# Shaping a nanobody against phosphoenolpyruvate guanylyltransferase

The nanobody covers a surface of bacterial phosphoenolpyruvate guanylyltransferase built from a helix, a neighbouring strand and the loops around them. The helix mixes acidic side chains with hydrophobic ones, while the strand offers backbone groups for hydrogen bonding.

Target sequence: MNIWAIIPVKPLRDSKSRISHILSGDERAELTSYLMGRTIDVLSEVMAISRTLVVSRDPAALKIARQHGASTYGETEKQDLNLALTRASHIAAAQKANCVLVLPSDLPLLTVEDVEMMVDVASPAVRDGKSGYHFAGRYMVICTDQSAEGTNALLICPPTGFSFQYGPDSFRQHLAEAERLGMSKRIVYAAGIEFDIDTEEDWKAYQALQPQSILTN

Starting nanobody: QVQLVESGGGSVQAGGSLRLSCAASGNTFSIYAMGWFRQAPGKEREGVAALYRISGSTYYADSVKGRFTVSLDNAKNTVYLQMNSLKPEDTALYYCAALIYIISEDDGGVRPKYYWGQGTQVTVSA

Structure prediction before any mutation:
């Protein structure tokens, strides 16, 4: 089984601009660095995730990613997110990945349980009781955000041939792309994936939350 | 839909071993993880160990790593917890849990749901 996680990361000081009234640029960079490292660490605990690839034009983000054991792909110029993800997926396929899992770096409540669910729902073995991953067709597993507008997790098998639609209304756009390709598709609802920090209210909610799961304290 | 029956609890002296079993019945085809939680008197319930059926991944609380081993017999839909080198602080009510998919009729979305056993007491005397 060979799934690559792909994490696109914006320059650290450009992150979380909508909470810039409560956190300084240095504080936002520290928060983003912590959340990215935590995300990489969660992914490293999942056996099905054979590699985590961080894609960024920010050398500081790439350095932190390497410190946490992720592979890195440095962009030399600002480029379209969807093109960057397509290129990363081709790298994964060239190295024999069966699937790619796209995640942002800023899911503060993400758990190993959440990632295992994304993987399990994609597997034919969950349906028929057989072990191992052998994909005869195309699959998409998707989890949206709290507003049901964006995409906070996207698993595609095989890694290539899918047109990434990140941007406005990406949740529906990714569902439409799966339909266009005749993919088997599944929507997952997982609080640790759906929650991201975008507003002051999200920040306050994060500080108050203690999620309960088999795998977290 | 899913019923969990624990067994194997009991009393043991510190340094001893116990093996807990949890048999699942009902709609077991949709179980994708099984595991163990414990609750000591006056404390919050905590995760102990879990096993994911498809990936084979296992997870352990730091307090039990190296001493406890979780395993799954898929043919019997039974999860086991082998507990070695037991300490008095391991004394608790141990619950089996199963993590199941449910499918929403509204949009076909898949949500996790926990099913719980009734618990089995483990007592470790000094």
């Amino acid at each position: 089984m060979n799934i690559w996680a792909i994490i696109p990361v914006k320059p650290l000081r450009d992150s979380k601009s909508r909470i810039s009234h409560i956190l300084s640029g240095d504080e936002r960079a520290e928060l983003t660095s912590y959340l990215m490292g935590r995300t990489i660490d969660v992914l490293s605990e999942v056996m099905a995730i054979s590699r985590t690839l961080v894609v960024s034009r920010d050398p500081a983000a790439l350095k932190i990613a390497r410190q946490h054991g992720a592979s890195t792909y440095g962009e030399t110029e600002k480029q379209d997110l969807n093109l960057a993800l397509t290129r990363a997926s081709h790298i994964a396929a060239a190295q024999k990945a069966n699937c790619v899992l796209v995640l942002p770096s800023d899911l503060p409540l993400l758990t190993v349980e959440d990632v295992e669910m994304m993987v399990d729902v994609a597997s034919p073995a969950v349906r028929d009781g057989k072990s191992g991953y052998h994909f005869a067709g195309r699959y998409m597993v998707i989890c949206t955000d709290q507003s049901a507008e964006g995409t906070n997790a996207l698993l595609i098998c095989p890694p290539t041939g899918f047109s990434f639609q990140y941007g406005p209304d990406s949740f529906r756009q990714h569902l439409a792309e799966a339909e266009r390709l005749g993919m088997s598709k599944r929507i997952v609802y997982a609080a640790g994936i759906e929650f991201d920090i975008d507003t002051e209210e999200d920040w306050k909610a994060y500080q108050a939350l203690q999620p309960q799961s088999i795998l977290t304290n | 839909q899913v019923q969990l029956v624990e067994s194997g609890g009991g009393s043991v002296q510190a340094g001893g071993s116990l093996r807990l079993s949890c048999a699942a019945s009902g709609n077991t085809f949709s179980i994708y993880a099984m595991g163990w939680f414990r609750q000591a008197p006056g404390k919050e319930r905590e995760g102990v160990a879990a096993l994911y059926r498809i990936s084979g991944s296992t997870y352990y609380a730091d307090s039990v790593k190296g001493r406890f081993t979780v395993s799954l017999d898929n043919a019997k839909n039974t999860v086991y917890l082998q507990m070695n080198s037991l300490k008095p602080e391991d004394t608790a009510l141990y619950y089996c849990a199963a993590l199941i998919y449910i499918i929403s009729e509204d949009d076909g979305g898949v949500r996790p749901k926990y099913y719980w056993g009734q618990g089995t007491q483990v007592t470790v005397s000094a």

All structures and outcomes here are computed predictions, and none has been tested in the laboratory. Residues are numbered sequentially along each chain, not by an antibody scheme.

At the start, the binder's CDR2 loop gathers around target E116, CDR1 rests against target D120, and CDR3 spans the helix and the strand. Each variant is made from the best design so far, called the template.

## 1. Y59->G, A97->L and P112->I

What happens when Y59->G in CDR2 joins A97->L and P112->I in CDR3? The variant is predicted to destabilize the complex. Binder Y59 lies against target V112 and hydrogen-bonds to target E116 and the E45 backbone; glycine keeps none of this, and the binder shifts. Position 97 stays marginal, and I112 meets target M117 as proline does. Losing the tyrosine is the likeliest cause, though it is not tested alone.

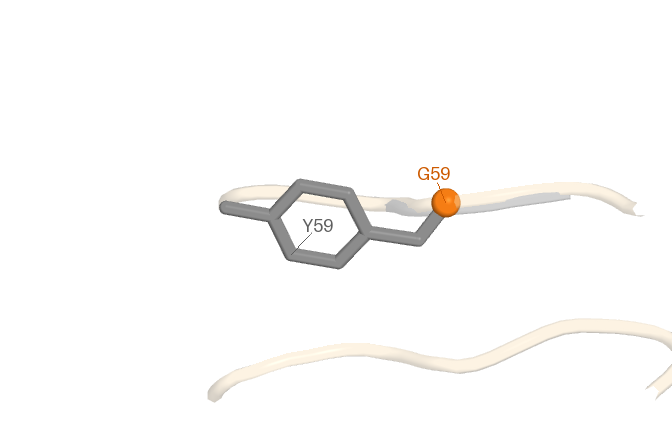
Y59->G, with the old binder laid onto the new pose and no target residue near enough to draw; close-ups show old side chains in gray, new ones in orange and target residues in blue. Only one of the repeated predictions is pictured each time, with dashes for its possible hydrogen bonds; some don't hold up in repeat predictions, and the text doesn't count them.

## 2. I54->V, S55->T and G56->L

How does CDR2 respond to I54->V, S55->T and G56->L? Together they are predicted to destabilize the complex. In the template, binder I54 leans on target D120, S55 hydrogen-bonds to target E116, and G56 has no lasting contact. The variant cannot be placed reliably, so its contacts offer no explanation.

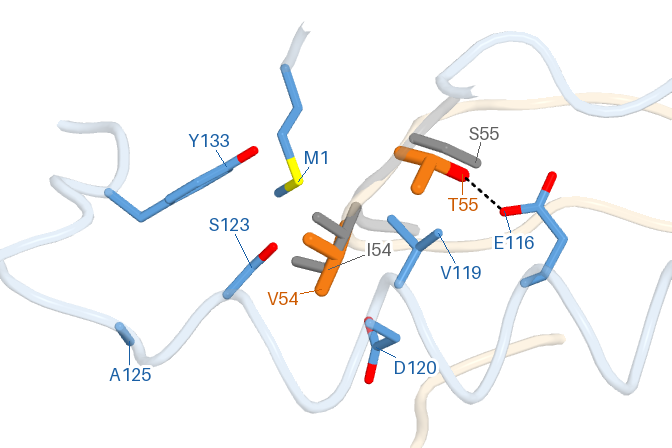
I54->V and S55->T near target E116, D120, S123 and A125.

## 3. S57->V

What does S57->V do on its own? This CDR2 mutation is predicted to destabilize the complex strongly. The serine hydroxyl hydrogen-bonds to target E116, and with valine no dependable pose emerges. A branched, nonpolar side chain probably sits poorly beside that carboxylate.

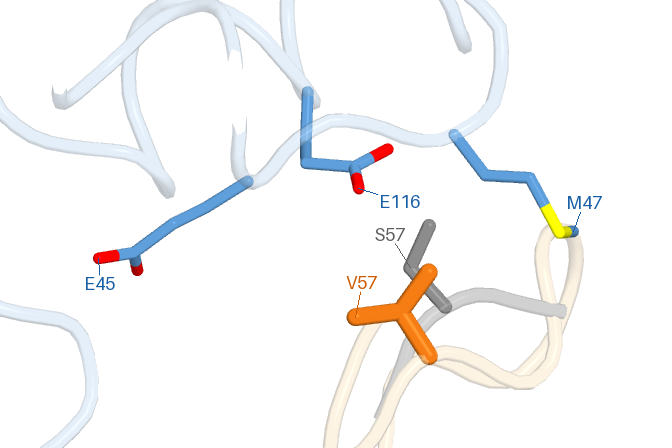
S57->V beside target E45, M47 and E116.

## 4. Y52->K, I54->D and R111->V

What follows from Y52->K and I54->D in CDR2, with R111->V in CDR3? The prediction is a much less stable complex. The original side chains rest on the target: Y52 on E116 and L215, I54 on D120, and R111 on Y189. The variant's placement is uncertain. Repulsion between the new aspartate and target D120 is plausible, but cannot be separated from the other changes.

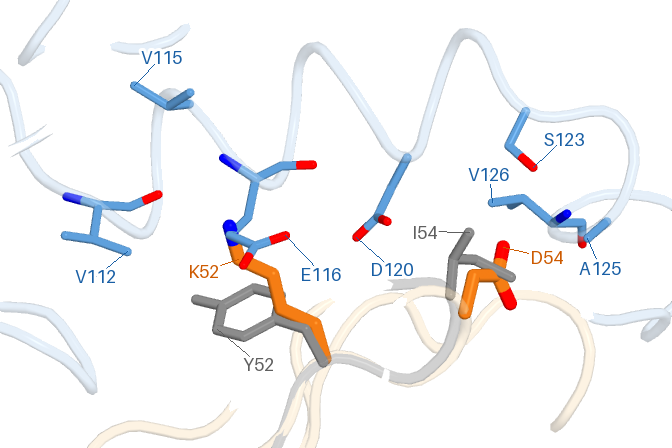
I54->D and Y52->K, laid onto the earlier design's pose, near target V112, E116, D120 and V126.

## 5. P112->S

Does P112->S in CDR3 make a difference? It is predicted to stabilize the complex, and this variant becomes the template. Serine sits against target M117 just as proline does, so that contact does not explain the gain. Removing the proline ring may let the loop settle more comfortably.

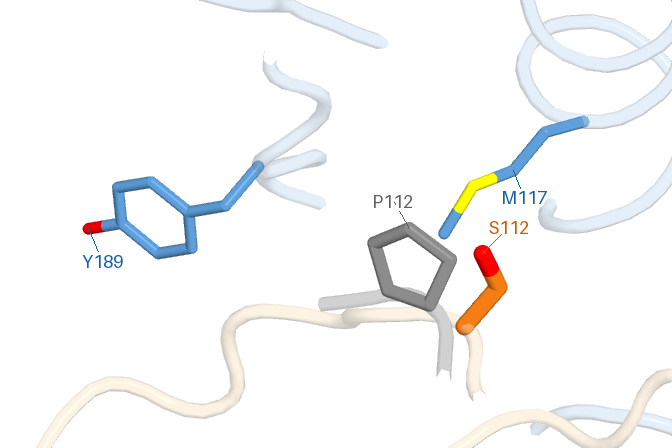
P112->S with target M117 and Y189.

## 6. D107->M, G108->Y and Y114->K

How does CDR3 fare with D107->M, G108->Y and Y114->K? These mutations are predicted to destabilize the complex. Hydrogen bonds from binder D107 to target Y189 and from binder Y114 to target E113 disappear, while the new Y108 only grazes target R127 and R186. The binder adopts a different pose, which makes individual blame hard to assign.

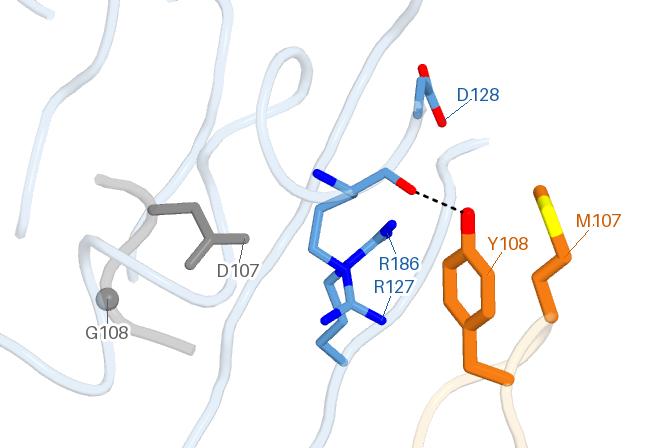
G108->Y and D107->M near target R127, D128 and R186, with the old binder laid onto the new pose.

## 7. Y52->F and Y114->N

What comes of pairing Y52->F in CDR2 with Y114->N in CDR3? Predicted stability is essentially unchanged, and the template stays. F52 keeps the ring against target E116 and also reaches target E113, whereas N114 gives up the hydrogen bond to E113. Gains elsewhere, including a hydrogen bond from binder S55 to target E116, may offset that loss.

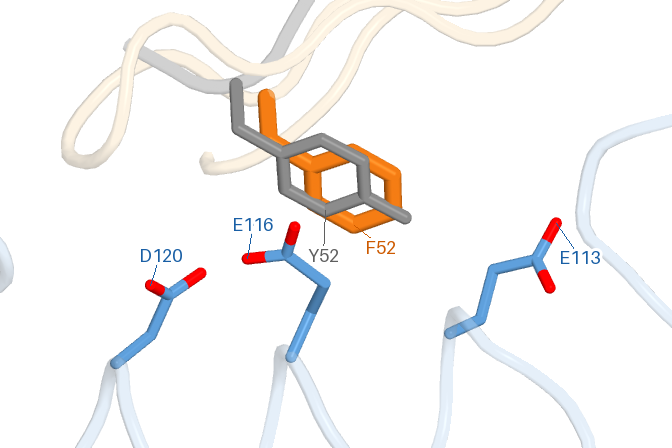
Y52->F beside target E113, E116 and D120.

## 8. S57->T and G108->Q

What is the effect of S57->T in CDR2 and G108->Q in CDR3? The pair is predicted to destabilize the complex greatly. T57 hydrogen-bonds to target E116, which S57 only brushes in this template, and position 108 stays at the fringe of target I187. The pose shifts, but these contacts do not account for the loss. A new hydrogen bond is no guarantee of a better design.

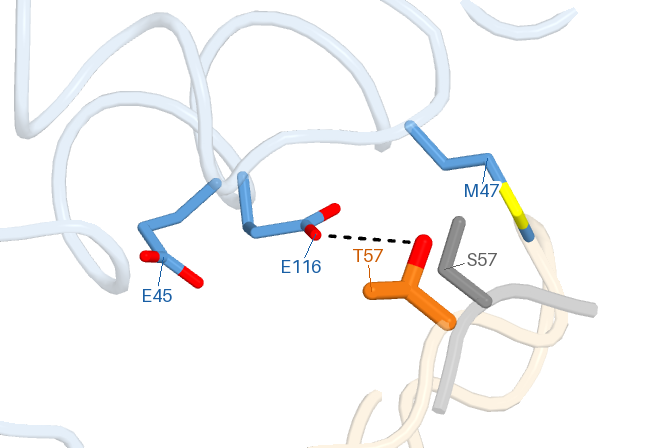
S57->T with target E45, M47 and E116.

## 9. L99->A and Y101->A

What do L99->A and Y101->A do in CDR3? A large destabilization is predicted. Binder L99 rests on target E113, while Y101 covers target M117, V121 and V126 and hydrogen-bonds to D120. With alanines, no trustworthy pose is found. Methyl groups are probably too short to cover this part of the helix, although neither mutation is isolated.

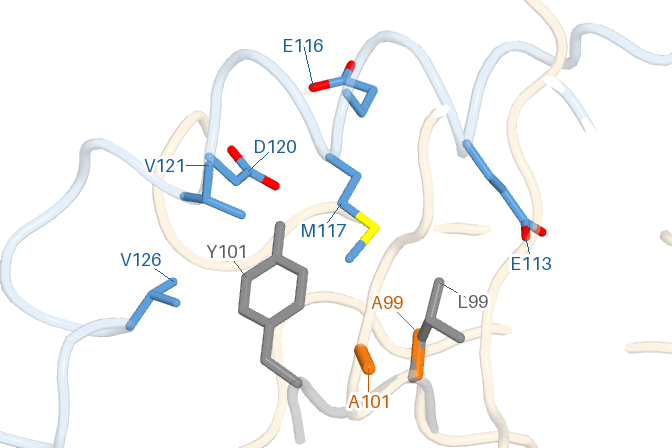
Y101->A and L99->A, laid onto the earlier design's pose, with target E113, M117, D120 and V121.

## 10. L99->Y

And what about L99->Y alone? It is predicted to destabilize the complex severely. Leucine fits against target E113, but the tyrosine variant has no reliable binding geometry. This CDR3 position may lack room for a long, rigid aromatic side chain.

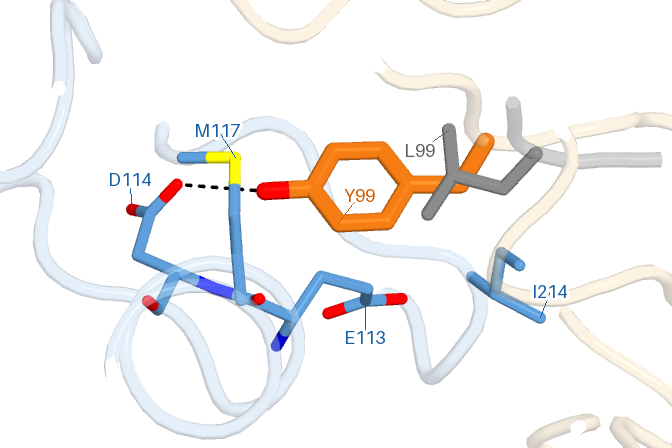
L99->Y near target E113, D114, M117 and I214.

## 11. S55->H and S57->V

Where do S55->H and S57->V in CDR2 lead? They lead to a complex predicted to be less stable. Both serines lightly touch target E116, and neither replacement holds a contact. The penalty is milder than for S57->V in variant 3, perhaps because this template depends less on S57, though the histidine complicates the comparison.

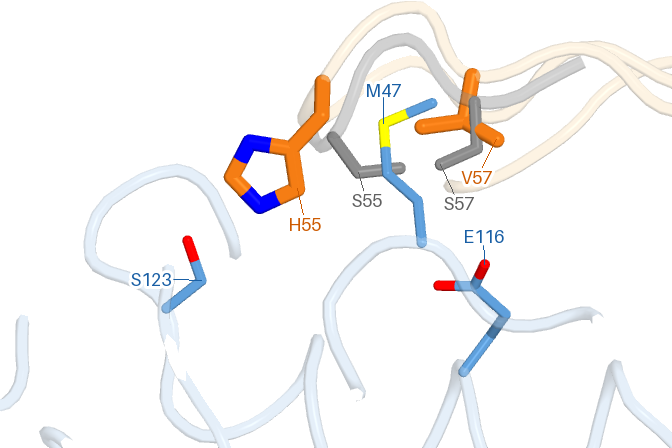
S55->H and S57->V with target M47, E116 and S123.

## 12. Y101->Q

How does Y101->Q in CDR3 play out? It is predicted to leave stability about where it is, so the template keeps tyrosine. Glutamine trades the ring's contacts around target M117, D120 and V121 for a hydrogen bond to target R127. Meanwhile, binder Y32 settles against target M117 and D120, and binder I54 reaches R127. These neighbours may compensate for the missing ring.

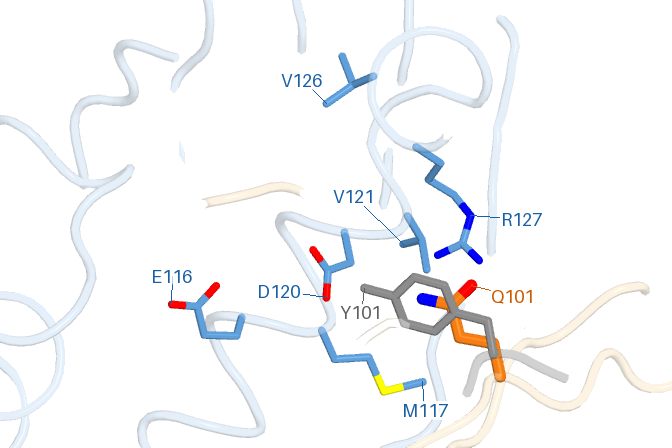
Y101->Q among target M117, D120, V121, V126 and R127.

## 13. S55->Y and G109->V

What results from S55->Y in CDR2 with G109->V in CDR3? The combination is predicted to destabilize the complex sharply. Both side chains gain contact, Y55 with target M1, A48 and D120, and V109 with target I187 and Y189. However, the binder shifts, breaking hydrogen bonds from its Y101 to target D120, and from its D107 and V110 backbone to target Y189. Others form, but the added bulk seems to cost more than it brings.

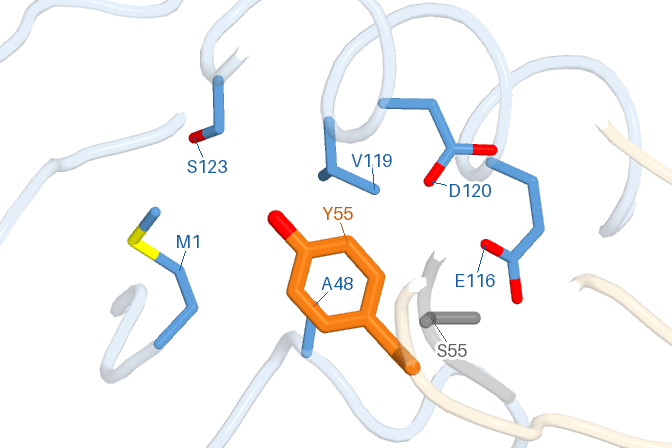
S55->Y near target M1, A48, E116 and D120.

## 14. Y32->R and I54->Q

What changes with Y32->R in CDR1 and I54->Q in CDR2? The two are predicted to stabilize the complex, and both enter the template. Where Y32 only skims the helix, R32 forms a salt bridge with target D120, hydrogen-bonds to target S123 and the backbone of D120 and A125, and lies against V126. Q54 has a looser hold on target D120 than isoleucine does. Arginine's charge and hydrogen-bond donors suit this acidic helix end and probably contribute, but its effect is not isolated.

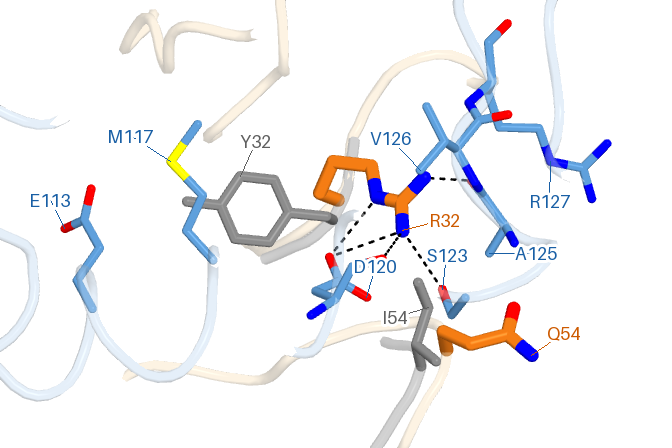
Y32->R and I54->Q with target D120, S123, A125 and V126.

## 15. Q54->F, L99->F and Y114->N

How do Q54->F in CDR2 and L99->F and Y114->N in CDR3 combine? They are predicted to destabilize the complex. F54 settles on target A125, which binder R32 no longer reaches. F99 meets target I214 instead of E113, and N114 loses the tyrosine's hydrogen bonds to target E113 and the I214 backbone. Releasing E113 from both positions at once may explain the decline.

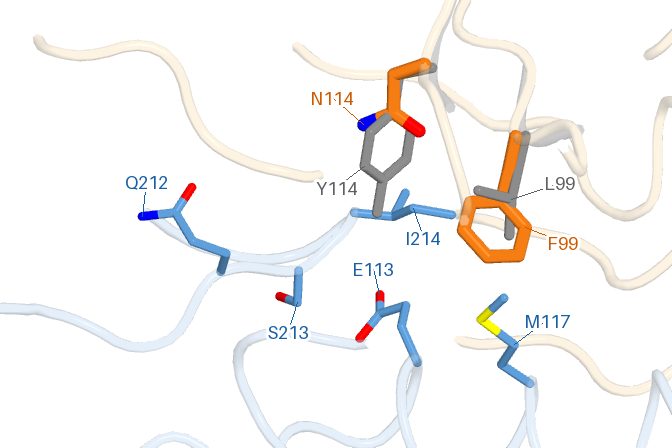
Y114->N and L99->F near target E113, M117 and I214.

## 16. Q54->I, D106->E and V110->Y

What happens with Q54->I in CDR2 plus D106->E and V110->Y in CDR3? This set is predicted to stabilize the complex and becomes the template. Y110 keeps valine's backbone hydrogen bonds to target I187 and Y189, and its contact with V121. It leaves target M117 but lies against R186 and V188, also hydrogen-bonding to R186. The restored I54 meets target V126, while position 106 still has no regular partner.

The pose shifts, costing binder R32 its hold on target V126 and the A125 backbone, and binder D107 its hydrogen bond to target Y189. Broader coverage of the strand plausibly outweighs these losses, though the gain belongs to the set.

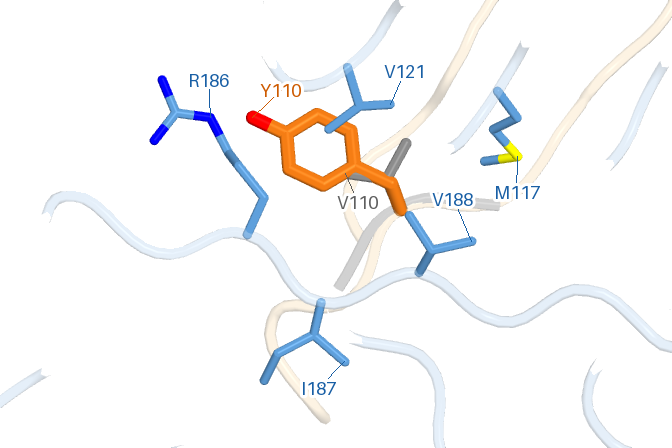
V110->Y with target M117, V121, R186, I187 and V188.

## 17. G108->M and K113->V

What do G108->M and K113->V bring to CDR3? The complex is predicted to lose stability, so neither is kept. Neither original residue steadily contacts the target. M108 remains free and binder V113 reaches target M117, but the binder takes a different pose. That hydrophobic contact may come at the expense of the overall fit.

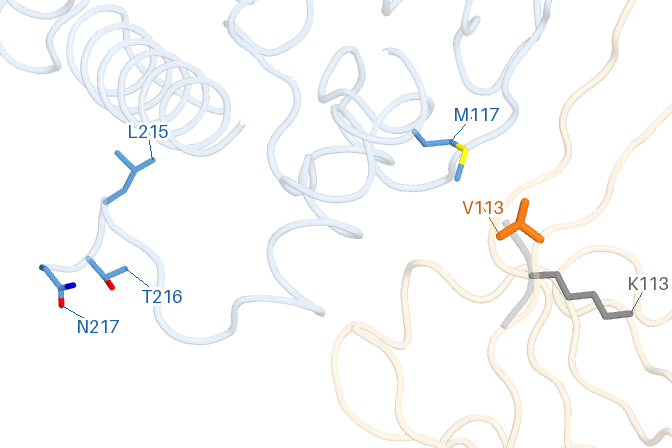
K113->V near target M117, L215, T216 and N217.

## The resulting design

The best design is variant 16: QVQLVESGGGSVQAGGSLRLSCAASGNTFSIRAMGWFRQAPGKEREGVAALYRISGSTYYADSVKGRFTVSLDNAKNTVYLQMNSLKPEDTALYYCAALIYIISEEDGGYRSKYYWGQGTQVTVSA

It differs from the start by Y32->R, D106->E, V110->Y and P112->S, with position 54 back at isoleucine. Its complex is predicted to be far more stable than the starting one, and the interface is modelled with confidence.

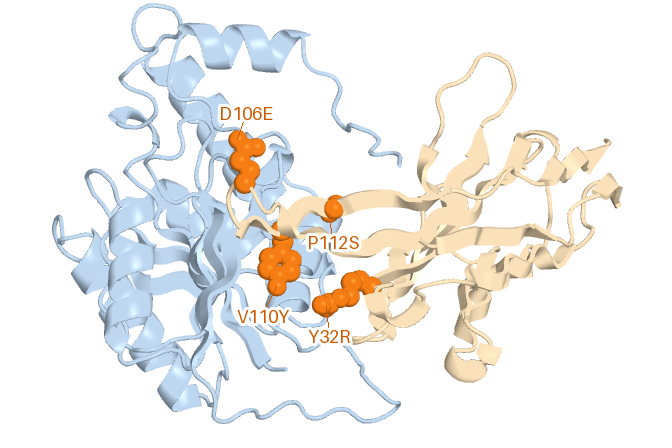
The whole final complex, with the target in pale blue, the binder in pale orange and side chains that differ from the start as orange spheres.

## What this target wants from a binder

Along the acidic helix, the predictions favor hydrogen-bond donors backed by close packing. Binder R32 pairs with target D120, the hydroxyls of binder S57 and Y59 meet target E116, and an aromatic ring at binder position 52 lies alongside. Binder L99 and Y114 hold target E113. Binder Y101 covers target M117 and V121, although glutamine does about as well in the one template where it is tried, and binder I54 supplies a hydrophobic contact with target V126.

At the strand, the predictions favor backbone pairing between binder position 110 and target I187 and Y189, with a tyrosine side chain reaching target R186 and V188. Binder D107 and R111 add packing against target Y189, and serine is preferred to proline at binder position 112.

The clearest things to avoid in the binder are valine at 57 and tyrosine at 99, each predicted to be strongly destabilizing alone. Combined mutations also argue, less directly, against removing the Y59 side chain, trimming both 99 and 101 to alanine, or adding bulk at S55, G108 or G109. Extra contacts deserve attention only alongside what happens to the rest of the interface.